# Side-chain replacements in a minibinder for an XRE family regulator

The target is an XRE family transcriptional regulator from Bacillota.

Target sequence: MRLPLHLKWSGPREYDLDDPADRRRVYEIVLREGRSEDVRTYIDPGQLLTMWKELVLPANVRAAWRDYFVLKRGIDPEAPRGGV

Starting binder sequence: NESKDYLKEIIEEEFIIEFVKIVIRLNPDSKYSEEFRKLFLKFRKKFKKEVEKILKKYPDDSDDKKILKKLEKVLDKNMKKLEKEMKKVIKKNQ

All structures and binding effects described here are computed, not measured, and may be mistaken.

## Design 1: E13K

E13K brings a large predicted loss against the starting binder, which serves as the current lead. Binder Glu13, on the first helix, packs against target Tyr68 and Lys72, forming a hydrogen bond with the former and a salt bridge with the latter. With lysine, no reliable binding arrangement emerges, plausibly because two positive charges would meet.

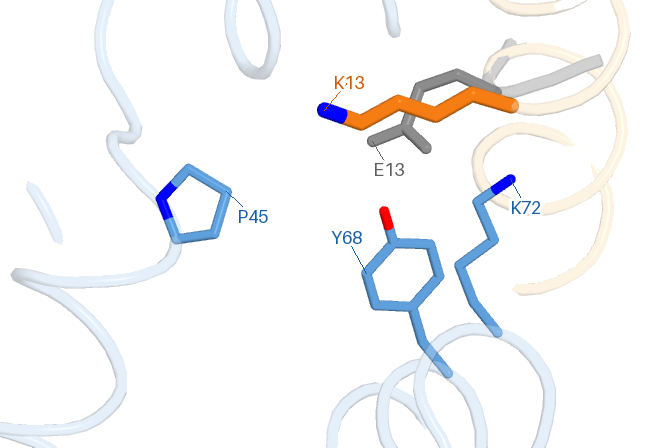
E13K near target Pro45, Tyr68 and Lys72, with the old side chain in gray, the new one in orange and target residues in blue. In every panel, a dashed line is a polar contact in that particular model; the text goes by what most predictions agree on, which may be fewer bonds.

## Design 2: I24V and F40Q

This pair is far inferior by the score. In the lead, binder Ile24 contacts target Val61 and Ala64 and makes a backbone hydrogen bond to Asn60, while Phe40, on the binder's second helix, rests against target Leu71. After replacement the binder shifts: Val24 only grazes target Arg32, and Gln40 grazes Ala64 and Asp67. Binder Glu13 and Glu14 lose their salt bridges, although Glu12 gains one to target Lys72. Reduced hydrophobic bulk at either site could be responsible.

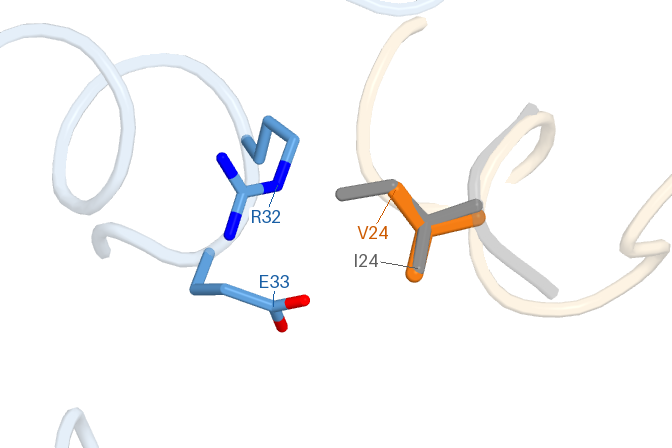
I24V near target Arg32 and Glu33, with the old binder superimposed on the new pose.

## Design 3: E13M and I16L

Predicted binding is weaker with E13M and I16L. Binder Leu16 keeps isoleucine's contacts with target Tyr68 and Lys72 and adds Leu71. Met13, however, gives up the hydrogen bond and salt bridge and merely brushes Lys72, and binder Lys21 loses its packing against target Arg35. The missing polar contacts are a likely cause, though the replacements are not separated.

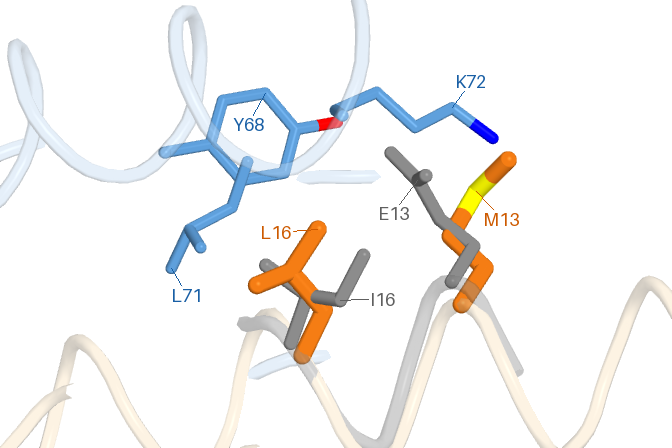
E13M and I16L beside target Tyr68, Leu71 and Lys72.

## Design 4: E13V

E13V is predicted to diminish binding sharply. Short and nonpolar, valine makes only marginal contact with target Tyr68 and Lys72. Binder Glu9 picks up a salt bridge to Lys72, while binder Phe19 and Lys21 lose their packing against target Leu71 and Arg35, respectively. An acid elsewhere on the helix apparently does not make up for these losses.

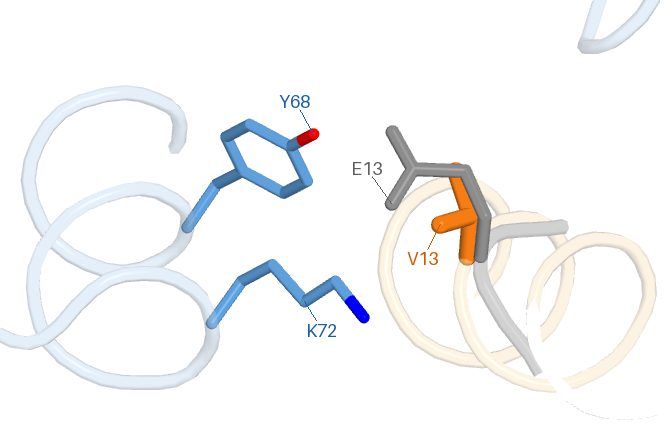
E13V beside target Tyr68 and Lys72.

## Design 5: R37F

With R37F, predicted binding is greatly reduced. Arg37, on the binder's second helix, pairs with target Asp67 and lies against Leu71. Phenylalanine could suit a leucine neighbor but offers no charge to the aspartate, which may be why the model cannot place this binder with confidence.

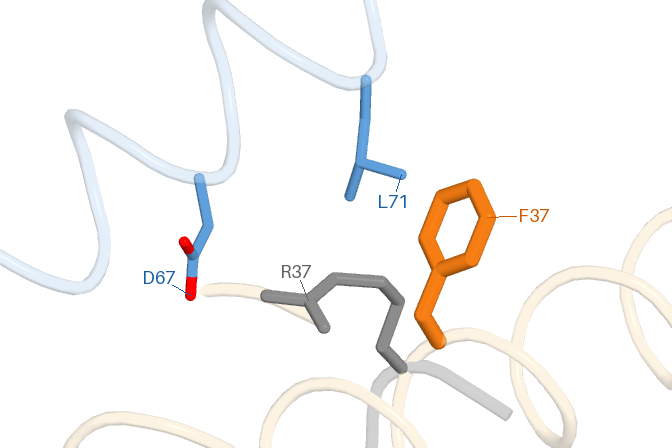
R37F beside target Asp67 and Leu71.

## Design 6: I17W and E18K

Together, I17W and E18K give a large predicted loss. In the lead, binder Ile17 sits against target Ser36 and Val39, and Glu18 hydrogen-bonds to Ser36. The variant yields no dependable complex. Tryptophan may crowd the site, or lysine may be disfavored near target Arg35 and Arg40.

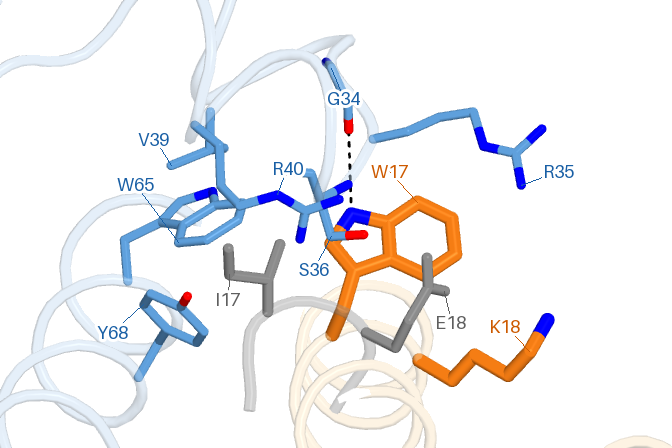
I17W and E18K with target Gly34, Arg35, Ser36, Val39, Arg40, Trp65 and Tyr68.

## Design 7: E14D

Predicted binding is essentially unchanged by E14D. Binder Asp14 keeps glutamate's salt bridge to target Arg40 and also packs against Ser36 and Arg40. The position seems to tolerate either length of acid, and the lead retains Glu14.

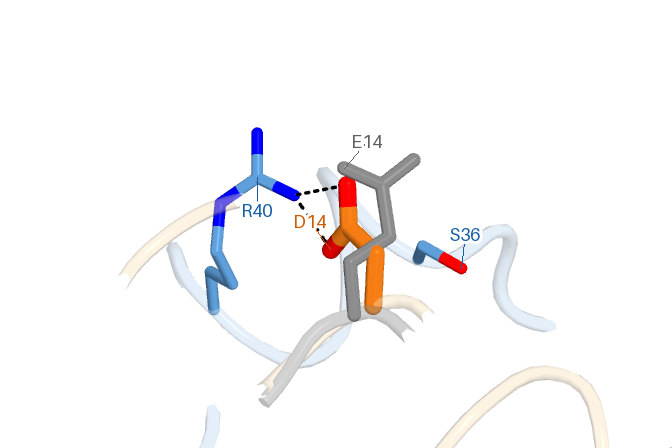
E14D beside target Ser36 and Arg40.

## Design 8: I17M

I17M is inferior by the score. Like isoleucine, binder Met17 contacts target Ser36 and Val39, and it also reaches Arg40 and Tyr68, while binder Lys21 loses its packing against target Arg35. The wider reach does not explain the result, although a flexible chain may cost more to hold in place than a branched one.

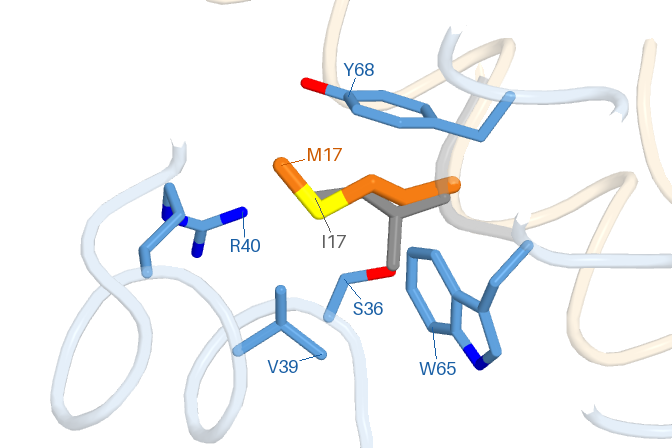
I17M among target Ser36, Val39, Arg40, Trp65 and Tyr68.

## Design 9: F40H

F40H produces a predicted loss. Binder His40 still lies against target Leu71, and binder Lys21 again loses its packing against target Arg35. The smaller, more polar ring is probably a poorer partner for leucine than phenylalanine is.

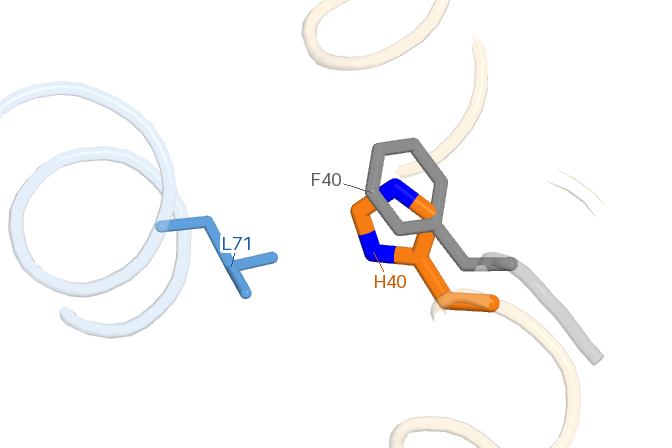
F40H beside target Leu71.

## Design 10: E13A

Predicted binding is much weaker with E13A, and the binder's placement becomes uncertain. Alanine can supply neither glutamate's hydrogen bond to target Tyr68 nor its salt bridge to Lys72. Since alanine adds no bulk or charge, the result suggests that these contacts themselves matter.

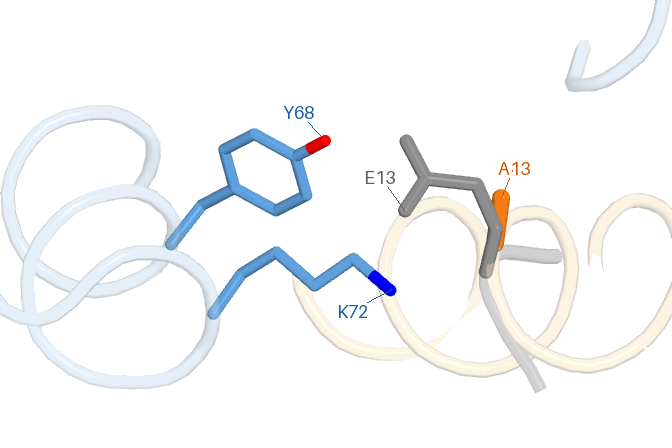
E13A beside target Tyr68 and Lys72.

## Design 11: E18P and F40M

These replacements are predicted to diminish binding greatly, and no trustworthy complex results. Proline removes the binder side chain that hydrogen-bonds to target Ser36 and may distort the first helix. Methionine removes the aromatic ring next to target Leu71. Either could contribute.

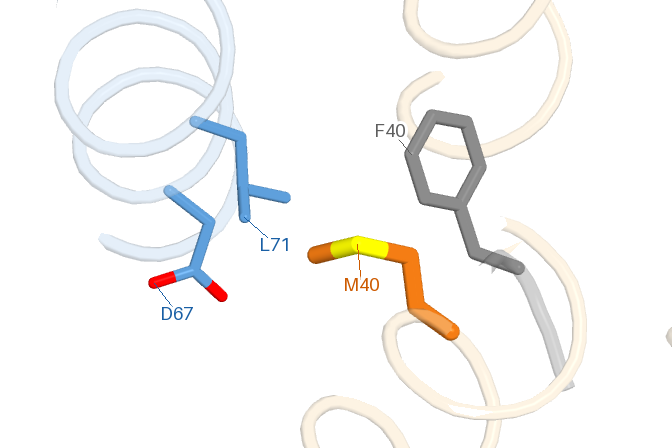
F40M beside target Asp67 and Leu71.

## Design 12: E14P and P28F

Predicted binding is reduced with E14P and P28F. Binder Pro14 forfeits the salt bridge to target Arg40 and only skims that residue and Ser36. Phe28, in a binder loop, has as little contact with target Asn60 as proline had, and binder Ile17 gains contact with target Tyr68. The lost charge pair, helix strain or an altered loop could each explain the result.

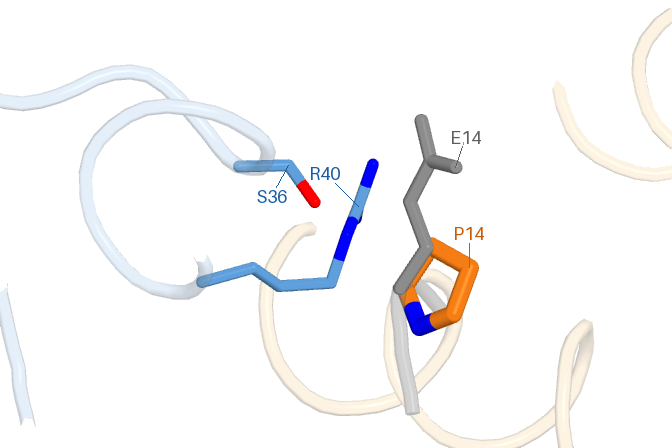
E14P beside target Ser36 and Arg40.

## Design 13: E13D

E13D yields a predicted gain and becomes the current lead. Binder Asp13 preserves the hydrogen bond to target Tyr68, the salt bridge to Lys72 and the packing against both. Binder Ile17 now also meets Tyr68. The shorter acid may let the helix settle more closely, although the contacts do not establish this.

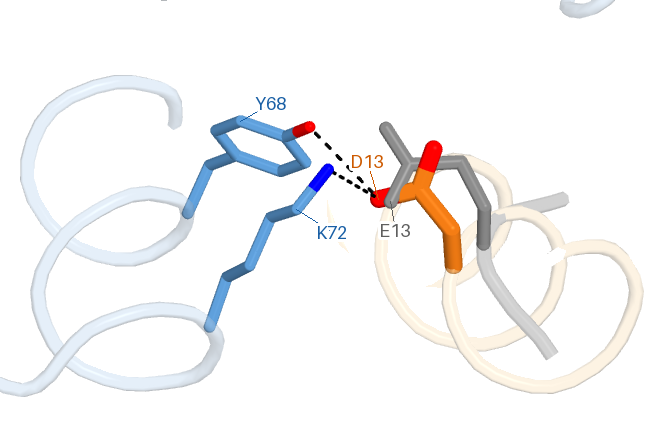
E13D beside target Tyr68 and Lys72.

## Design 14: D13N and V20A

Against the new lead, this pair is far inferior by the score. Binder Asn13 still hydrogen-bonds to target Tyr68 and touches Lys72, but loses the salt bridge and the packing against Tyr68. Binder Val20 contacts target Ala64, Trp65 and Tyr68, whereas Ala20 keeps only Trp65. Binder Arg37 regains its salt bridge to target Asp67, but the lost charge, the reduced packing or both appear to outweigh it.

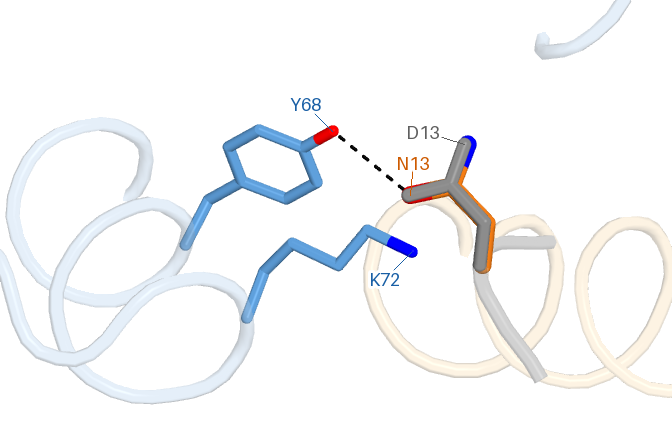
D13N beside target Tyr68 and Lys72.

## Design 15: K21L

K21L is predicted to boost binding and joins Asp13 in the current lead. Binder Lys21, on the first helix, makes only glancing contact with target Gly34 and Arg35, whereas leucine packs against Arg35 and Ser36. It probably benefits from covering the nonpolar part of the arginine without bringing a like charge nearby.

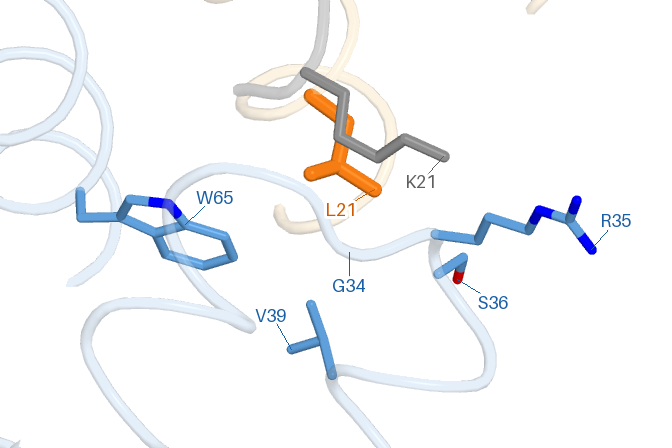
K21L among target Gly34, Arg35, Ser36, Val39 and Trp65.

## Design 16: E14I and F40Y

Predicted binding is improved with E14I and F40Y, and both are carried forward. Binder Ile14 keeps the packing against target Arg40 but gives up the salt bridge, so that charge pair appears dispensable here. Tyr40 maintains aromatic contact with target Leu71, while binder Phe19 loses its contact there. The contacts do not explain the gain, and neither replacement can be credited alone.

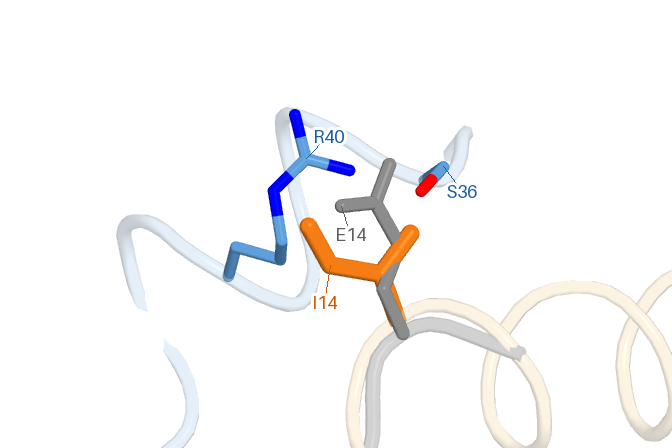
E14I beside target Ser36 and Arg40.

## What the predictions favor

Design 16 ranks best overall. It carries E13D, E14I, K21L and F40Y, has a confidently modelled interface, and is far superior to the starting binder by the score.

Final binder sequence: NESKDYLKEIIEDIFIIEFVLIVIRLNPDSKYSEEFRKLYLKFRKKFKKEVEKILKKYPDDSDDKKILKKLEKVLDKNMKKLEKEMKKVIKKNQ

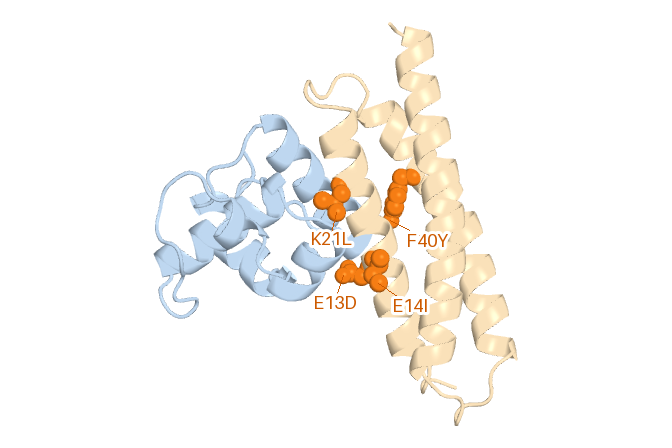
The final complex, with the target in pale blue, the binder in pale orange and side chains that differ from the start as orange spheres.

The predictions favor an acid at binder position 13, preferably aspartate, to engage target Tyr68 and Lys72, and arginine at binder position 37 to pair with target Asp67. Binder Glu18 retains its hydrogen bond to target Ser36, though it is never replaced alone.

Nonpolar side chains carry much of the remaining interface. Binder Ile16, Ile17, Val20, Val23 and Ile24 together cover target Val39, Val61, Ala64, Trp65, Tyr68, Leu71 and Lys72. Leucine is preferred to lysine at binder position 21, beside target Arg35. Phenylalanine or tyrosine suits binder position 40, against target Leu71. Binder position 14 accepts either acid or, alongside Tyr40, isoleucine.

The replacements to avoid, by these predictions, are basic or nonpolar residues at binder position 13, methionine at 17, phenylalanine at 37 and histidine at 40. Prolines in the first helix, tryptophan at 17, lysine at 18 and smaller side chains at 20 or 24 also look unfavorable, although that evidence comes only from paired replacements.